The starting design was an 88-residue minibinder that lay with its second and fourth helices against an anti-sigma factor antagonist from Rhodococcus. All structures and outcomes described here were computed, and no affinity measurement supports them.

Target sequence: MTVPQRIAAQVDSVPSGWSARPIRSDIPAERVVGAEFSAQKIEPDLVWIDVRGEIDIRNAHALHAFTHRQLEESIRMVVDLGAVEFFGAAGLSVFDDLDERARALNVRWALLSGRPVERLLRVADATIASKACRTREAALAALARVK

Starting design: MSREERIDRLLDEAFEELKEILPDVPEEDIEILVDVAKAEAKRLGLDGRRVKDRLVRRIRENAGKDVNPLETQSEVLMEVYRELEAEQ

Here is the predicted structure of the unmutated complex.
């Protein structure tokens, strides 16, 4: 048993499963041209936003709205772009005012970047790049609860 | 020459012009900007001439101002995309 299975949570189904069962939320998936956005609470106070497909000028405004709505749903948030296949410059608008608004709402957030996003963030905004993590474990560690 | 090859050629020309316009920006960063523009223009079927000419012009106009060239690029591509939609 390498990664801690939440044995207690399973009472114990845990055969090996660590796709530990996230706490599902009723946040509906949003489909737009070229992409799909979803969000789910993986802990009672942590929302995980999953983005799939291609982010470009056809849909960046929708991702911005979707992401910013989640700020009202939890006190920790991950924007997961790891499954994104293409990320154009328009996609950076998702981060416009995001940190400022998150701070105003006392929401801590992290970005899980994939290859299309990683190099772009170096040229766009060093502050946003500082939120970027390459693995789920790093993102969760960045958002560990403050004692 | 295919549409995609034309986009590549025209945006390679933009790369050379942008190096002169943005001398304080590392060449590697300009390359990233151009590569993203190529990929998005190809994906959306945009006219390479319009993209190149406007991108170079707007970045030149914004040079020295507190405007990120990627933001300028996003605006240019959106304008060309909207024109394409209106022409269909």
């Amino acid at each position: 048993m390498t990664v801690p299975q939440r044995i207690a949570a399973q009472v114990d189904s845990v055969p090996s499963g660590w796709s530990a069962r996230p706490i599902r939320s009723d946040i509906p998936a949003e489909r737009v041209v070229g992409a799909e956005f979803s969000a789910q609470k993986i802990e009672p106070d942590l929302v995980w936003i999953d983005v799939r497909g291609e982010i470009d000028i056809r849909n960046a405004h929708a991702l911005h709205a979707f992401t910013h709505r989640q700020l009202e749903e939890s006190i920790r948030m991950v924007v997961d772009l790891g499954a994104v296949e293409f990320f154009g410059a328009a996609g950076l608008s998702v981060f416009d005012d995001l940190d400022e608004r998150a701070r105003a709402l006392n929401v801590r957030w992290a970005l899980l970047s994939g290859r299309p996003v990683e190099r772009l963030l170096r040229v766009a905004d060093a502050t946003i790049a500082s939120k970027a993590c390459r693995t789920r474990e790093a993102a969760l560690a960045a958002l560990a609860r403050v004692k | 020459m295919s549409r995609e090859e034309r986009i590549d050629r025209l945006l390679d020309e933009a790369f050379e012009e942008l190096k002169e316009i943005l001398p304080d920006v590392p060449e590697e960063d300009i390359e990233i900007l151009v590569d993203v523009a190529k990929a998005e223009a190809k994906r959306l079927g945009l006219d390479g001439r319009r993209v190149k000419d406007r991108l170079v012009r707007r970045i030149r106009e914004n040079a020295g101002k507190d405007v990120n060239p990627l933001e300028t690029q996003s605006e240019v591509l959106m304008e060309v995309y909207r024109e394409l939609e209106a022409e269909q």

Helix 2 of the binder ran from a helical stretch of the target, bearing Arg119, Leu120, Arg122 and Val123, across target Phe86 to a loop carrying Glu54, Asp56, Ile57 and Arg58. Helix 4 lay alongside, with the binder's Leu70 among nonpolar target side chains and its Met78 and Tyr81 against that same loop. Each mutant was built from the best design so far, the incumbent, and compared with it.

## Asp47Ser

Binder Asp47, a loop residue with no lasting target contact, was changed to serine. The mutation was predicted to be tolerated but brought no gain, so the starting design remained the incumbent. Serine also stayed clear of the target, which probably explains why losing the charge mattered so little.

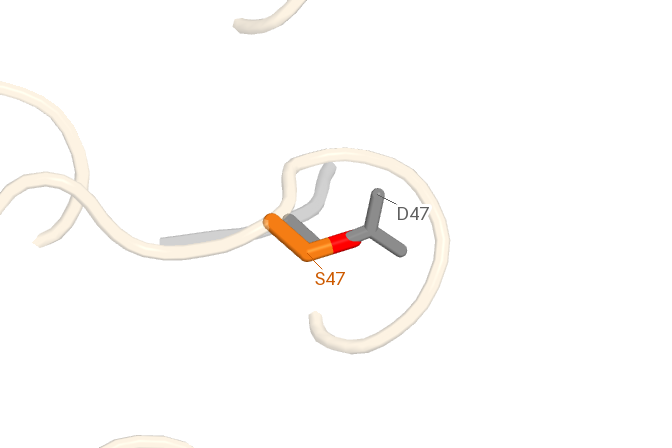
Asp47Ser, with the old side chain gray and the new one orange; target residues, blue in close-ups, are too distant to appear here. In every panel, a dashed line is a polar contact in that particular model; only those that persist from model to model count as bonds in the text.

## Leu70Asp

Aspartate replaced Leu70 of helix 4, which nestled among target Ala89, Leu92, Leu120, Val123 and Ala124. This was computed to be strongly unfavorable, and leucine was kept. The mutant could not be placed reliably on the target, so its contacts are unknown. A likely cause is the cost of stripping water from a carboxylate in a hydrocarbon patch with no compensating charge.

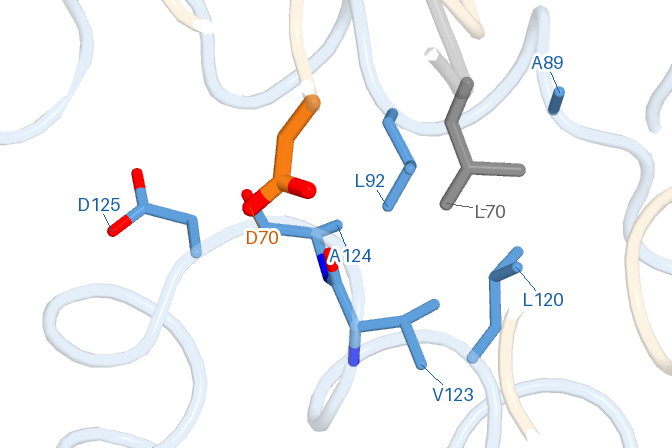
Leu70Asp laid onto the incumbent's pose, among target Ala89, Leu92, Leu120, Val123 and Ala124.

## Ile32Gln

In helix 2, Ile32 rested against target Arg119, Leu120 and Val123. Its replacement by glutamine was predicted to be severely damaging and was discarded. Glutamine hydrogen-bonded to the Arg119 backbone and still touched Val123, but it left Leu120, and binder Asp35 lost its salt bridge to Arg119. The new hydrogen bond apparently could not repay the loss of a compact nonpolar side chain.

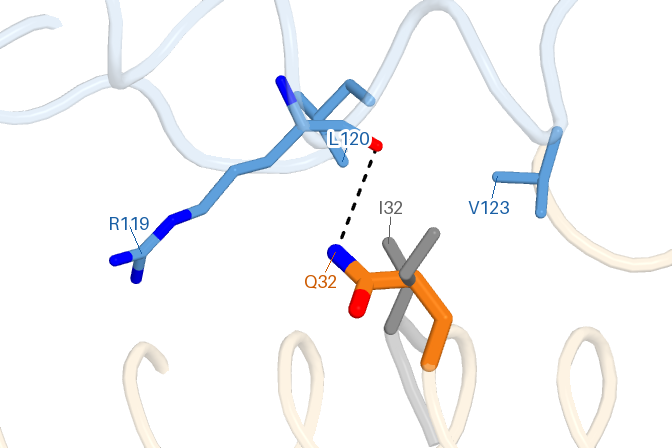
Ile32Gln beside target Arg119, Leu120 and Val123.

## Leu33Tyr

Leu33 of helix 2, which had no consistent contact with the target, became tyrosine. The change was computed to be favorable, and this mutant became the incumbent. The longer aromatic side chain reached target Val123, plausibly covering more of its hydrophobic surface. The gain came even though binder Glu28 lost its salt bridge to target Arg122 and binder Leu70 parted from target Leu92.

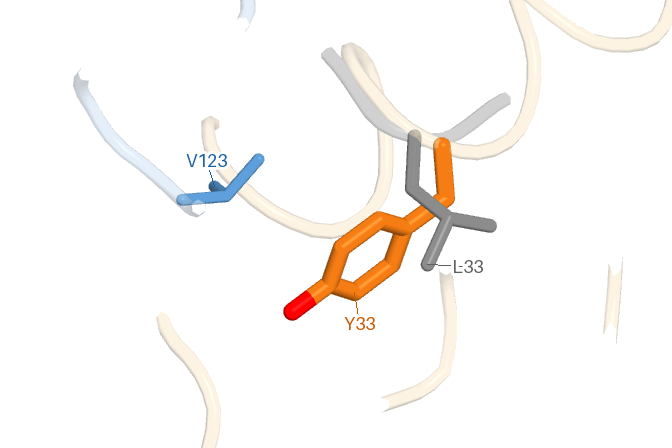
Leu33Tyr with target Val123.

## Glu40Ile

Isoleucine was substituted for Glu40 of helix 2, which lay against target Phe86 and the similarly charged Asp56 while hydrogen-bonding to the backbone of target Ile57. The mutation was predicted to be highly damaging, and glutamate stayed. No dependable binding pose emerged. Since an isoleucine side chain cannot form hydrogen bonds, the result suggests that the link to the backbone outweighed any repulsion from Asp56.

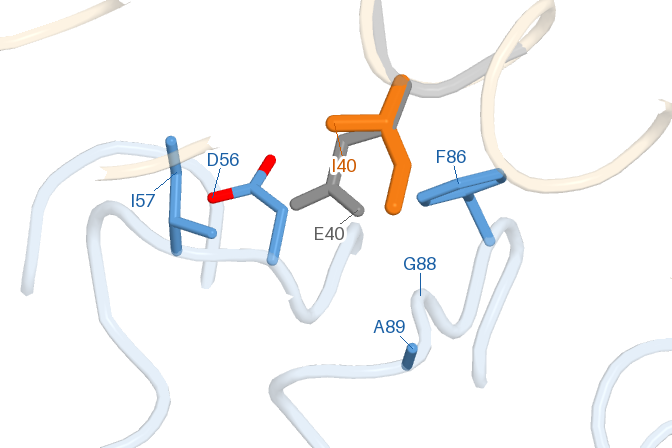
Glu40Ile superimposed on the incumbent's pose, near target Asp56, Ile57 and Phe86.

## Arg43Phe

Arg43 of helix 2 formed a salt bridge with target Glu54 and leaned on both that residue and Phe86. Phenylalanine in its place was computed to be very unfavorable and was not retained. The ring touched the same residues but could not pair with the carboxylate, which was probably the main cost. Elsewhere, binder Ser74 left target Ala90, while binder Glu28 regained its bridge to target Arg122.

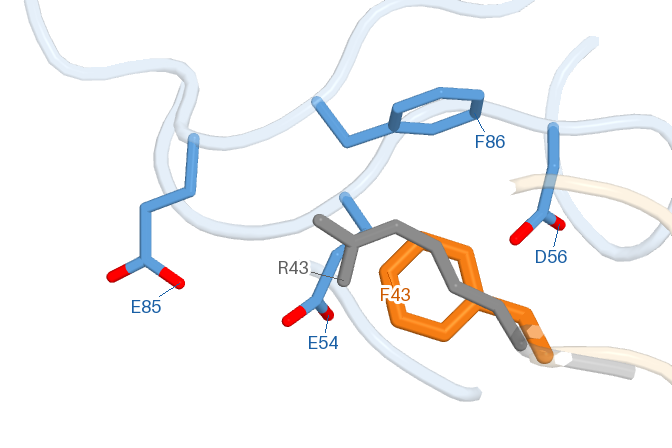
Arg43Phe with target Glu54, Asp56, Glu85 and Phe86.

## Tyr81Val

Tyr81 of helix 4, which covered target Ile57 and Arg58, was shortened to valine. Predicted to be strongly damaging, the mutation was dropped. Valine reached Ile57 alone, and helix 2 also lost packing, between binder Ile32 and target Arg122 and between binder Val36 and target Leu120. The small branched side chain seemed a poor substitute for a broad ring against this loop.

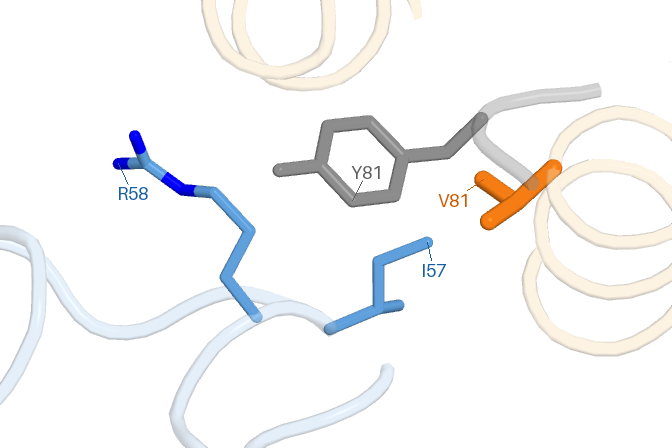
Tyr81Val next to target Ile57 and Arg58.

## Ile32Tyr

In the incumbent, binder Ile32 contacted target Arg119, Arg122 and Val123. Enlarging it to tyrosine was computed to be highly unfavorable, so isoleucine remained. Tyrosine lay against target Arg119, Leu120 and Val123, but binder Asp35 lost both its packing and its salt bridge with Arg119, and binder Val36 left target Gly88. The ring may have made room for itself at its neighbors' expense.

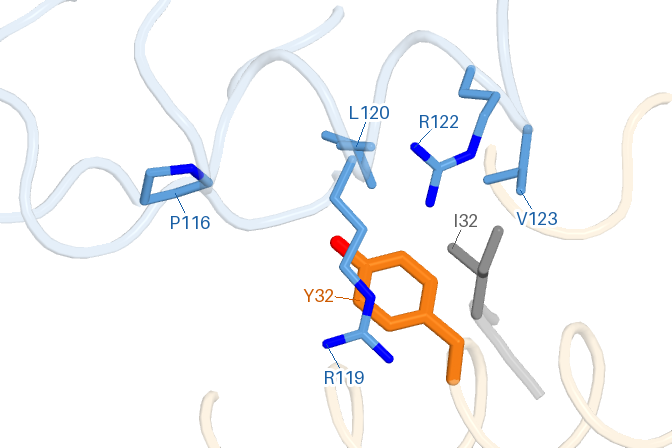
Ile32Tyr amid target Pro116, Arg119, Leu120, Arg122 and Val123.

## Tyr81Arg

Arginine took the place of binder Tyr81 over target Ile57 and Arg58. The incumbent stood, as the exchange was predicted to be severely damaging. Arginine kept both contacts, and binder Glu28 again paired with target Arg122, so the contacts alone do not explain the loss. A flexible cation may suit the neighborhood of Arg58 less well than a neutral aromatic ring.

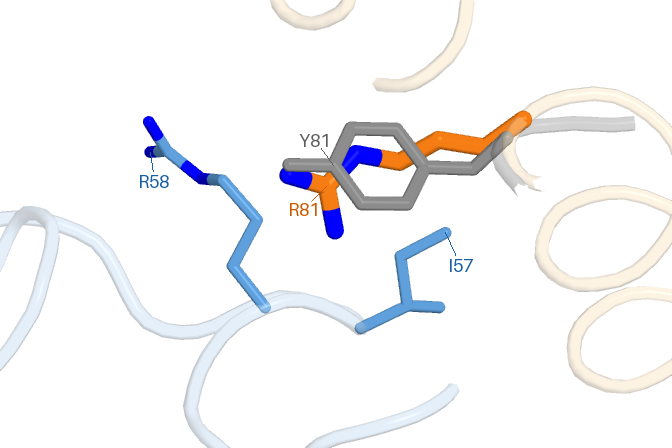
Tyr81Arg with target Ile57 and Arg58.

## Asp35Pro

Asp35 of helix 2, which lay against target Arg119 and formed a salt bridge with it, was mutated to proline. This was computed to be strongly unfavorable and was rejected. Proline made no stable target contact; binder Ile32 also slipped from target Arg119 to Leu120, and binder Leu70 left target Val123. Besides removing the charge, proline lacks a backbone amide hydrogen and may have distorted the helix.

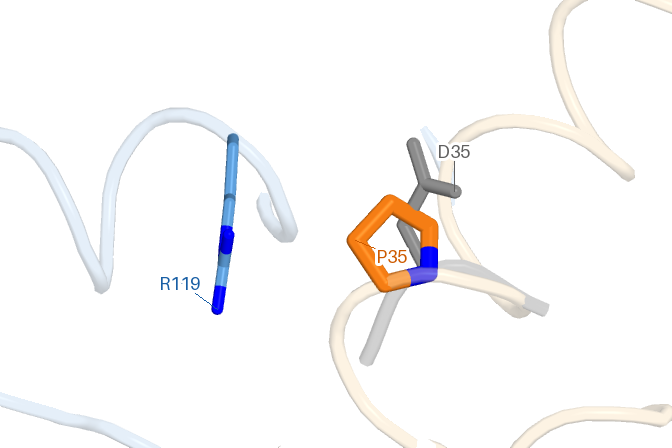
Asp35Pro opposite target Arg119.

## Glu31Thr

Glu31 of helix 2 only grazed target Arg119. Threonine there was computed to be neutral, leaving the incumbent unchanged. Its contact with Arg119 was equally marginal, consistent with a position on the rim that contributed little.

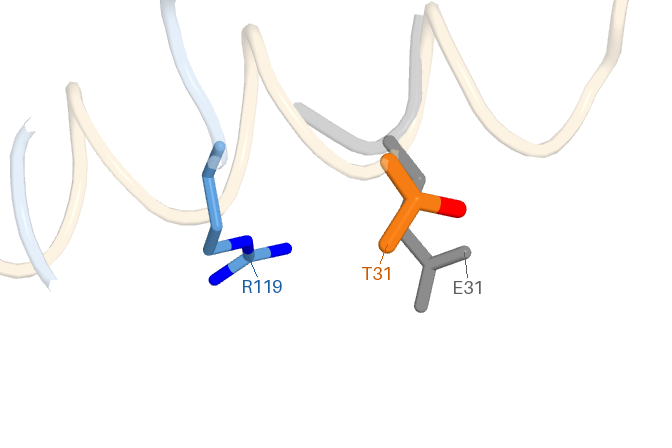
Glu31Thr near target Arg119.

## Ala39Met

Ala39 of helix 2, which faced target Phe86, was lengthened to methionine. The larger residue was predicted to be tolerated, though without benefit, and was not carried forward. Methionine likewise rested on Phe86, and the bridge from binder Glu28 to target Arg122 returned. The site appeared to have room for extra bulk without rewarding it.

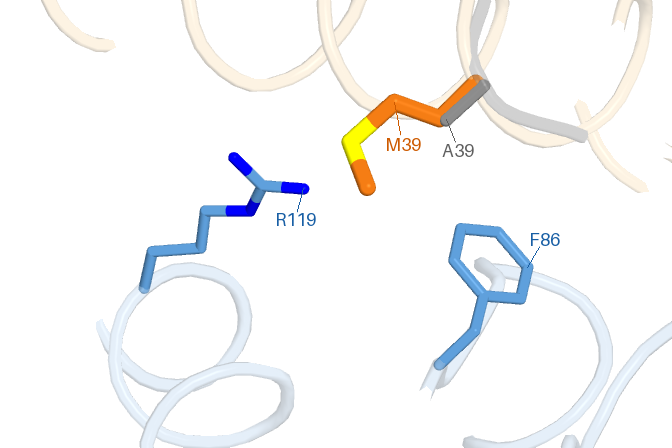
Ala39Met with target Phe86 and Arg119.

## Leu44Glu

Glutamate replaced Leu44 of helix 2, which sat against target Ile57 and Arg58. The mutation was computed to be unfavorable, and leucine was retained. Glutamate preserved both contacts and added a salt bridge to Arg58, but it also came close to target Asp56, on which binder Glu40 no longer rested. Repulsion from Asp56 and poorer nonpolar cover for Ile57 may together have outweighed the new ion pair.

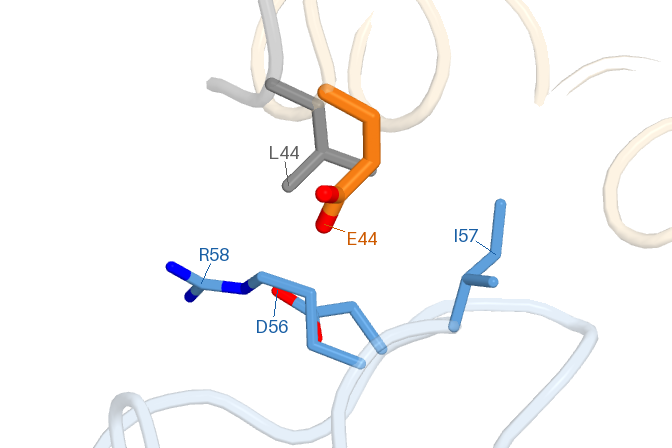
Leu44Glu beside target Asp56, Ile57 and Arg58.

## Asp35Arg

The charge of binder Asp35, the salt-bridge partner of target Arg119, was reversed by mutation to arginine. The reversal was predicted to be very damaging and was set aside. The new side chain still touched Arg119, but two positive charges now stood close together. Trading attraction for repulsion is the simplest explanation.

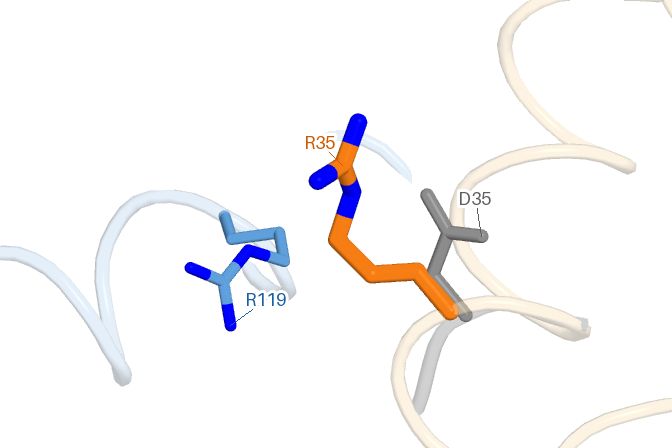
Asp35Arg with target Arg119.

## Ile32Gln with Tyr33 present

Glutamine was again substituted for binder Ile32, now in the Tyr33 background, where isoleucine touched target Arg119, Arg122 and Val123. Once more it was computed to be strongly unfavorable and was not kept. Glutamine hydrogen-bonded to Arg122 and the Arg119 backbone but abandoned Val123, and binder Asp35 lost its packing against Arg119. Together with the tyrosine result, this suggested a need for both the size and the nonpolar character of isoleucine.

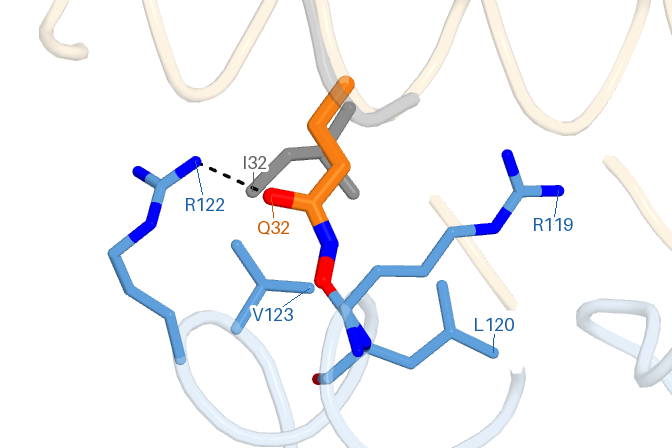
Ile32Gln with target Arg119, Leu120, Arg122 and Val123.

## Tyr81Glu

Binder Tyr81, lying across target Ile57 and Arg58, was changed to glutamate. This was predicted to be damaging, though less so than valine or arginine, and tyrosine stayed. Glutamate touched only Ile57 and formed no salt bridge with Arg58, while binder Ser74 lost target Ala89. Its negative charge may have softened the penalty near Arg58, but all three replacements pointed to a preference for the ring.

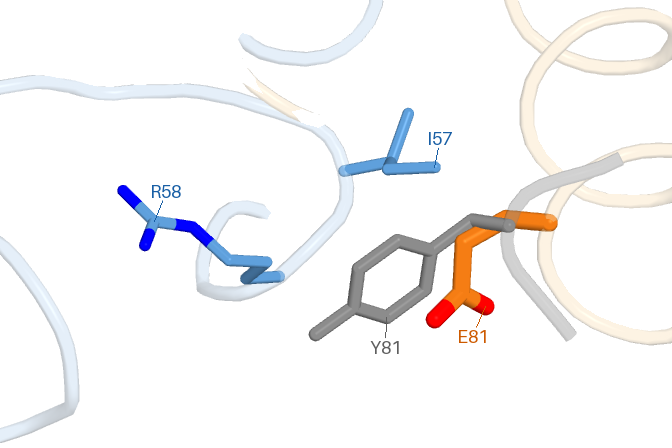
Tyr81Glu alongside target Ile57 and Arg58.

## Met78Leu

Met78 of helix 4, in contact with target Ile57, was exchanged for leucine. The mutation was predicted to be advantageous and joined Tyr33 in a new incumbent. Leucine met the same residue and nothing shifted elsewhere, so the contacts offer no explanation. Possibly the less flexible leucine fitted Ile57 better or gave up less freedom on packing.

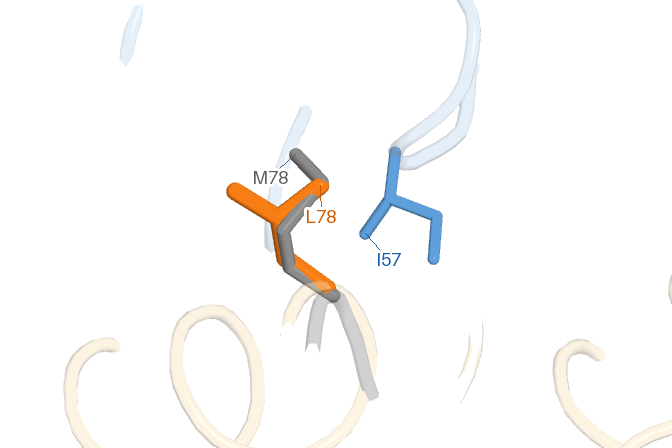
Met78Leu with target Ile57.

## Asn68His

Asn68, in the binder loop preceding helix 4, hydrogen-bonded to the backbone of target Val123. Histidine at this position was computed to be favorable and was carried forward. It kept the hydrogen bond and also lay against target Ala124, a combination that probably accounts for the gain. Salt bridges from binder Asp29 to target Arg122 and from binder Asp35 to target Arg119 disappeared, suggesting that neither was indispensable.

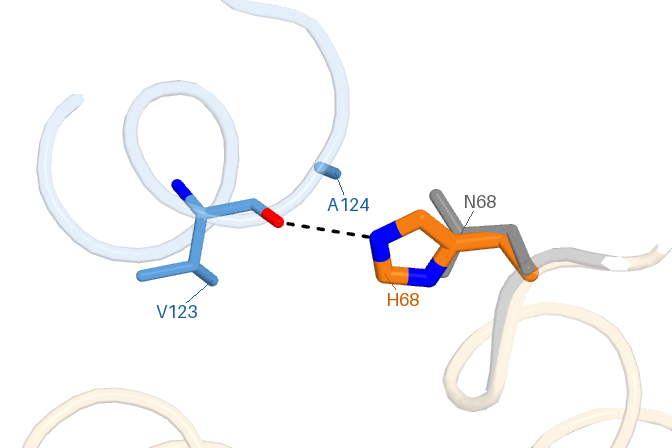
Asn68His beside target Val123 and Ala124.

## His68Leu

The binder's new His68, bonded to the backbone of target Val123 and touching Ala124, was in turn mutated to leucine. The change was predicted to be severely damaging, and histidine remained. Leucine lost both interactions and touched target Asp125 instead, while binder Leu70 also left Ala124. The binder's Asp29 and Asp35 salt bridges returned without rescuing the mutant, which points to the hydrogen bond shared by asparagine and histidine as the important feature.

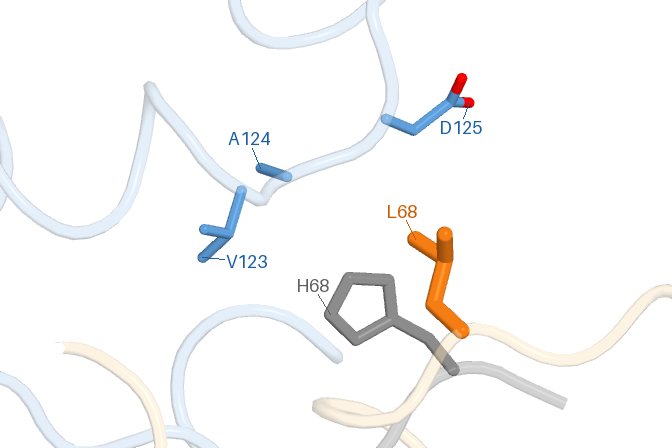
His68Leu with target Val123, Ala124 and Asp125.

## The final design and the target's preferences

The best design overall was Leu33Tyr/Asn68His/Met78Leu. Relative to the start, the combination was computed to be strongly favorable, and its interface was modelled with confidence.

Final design: MSREERIDRLLDEAFEELKEILPDVPEEDIEIYVDVAKAEAKRLGLDGRRVKDRLVRRIRENAGKDVHPLETQSEVLLEVYRELEAEQ

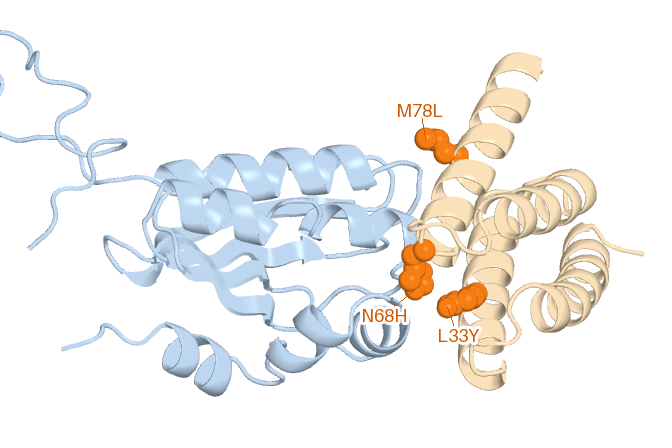
The final complex, with the target pale blue, the binder pale orange and the side chains of Leu33Tyr/Asn68His/Met78Leu as orange spheres.

The predictions favored a binder that covered the target's nonpolar patch around Ala89, Leu120, Val123 and Ala124, using leucine at binder position 70, isoleucine at 32 and tyrosine at 33. On the target's Ile57 and Arg58 loop, they favored leucines at binder positions 44 and 78 and the aromatic ring of tyrosine at 81. The preferred polar groups had specific partners: binder Glu40 and His68 bonded to the target backbone at Ile57 and Val123, respectively, and binder Arg43 paired with target Glu54. Aspartate was the best residue tried at binder position 35, although its salt bridge was absent from the final model, and positions 31, 39 and 47 each accepted the one substitution tested.

The predictions argued against placing a carboxylate at binder position 44 or 70, a polar or bulky side chain at 32, or proline or a positive charge at 35. They also disfavored removing the ring at 81 and making 40, 43 or 68 nonpolar. Where a new hydrogen bond or salt bridge came at the price of a well-placed nonpolar side chain, predicted binding suffered.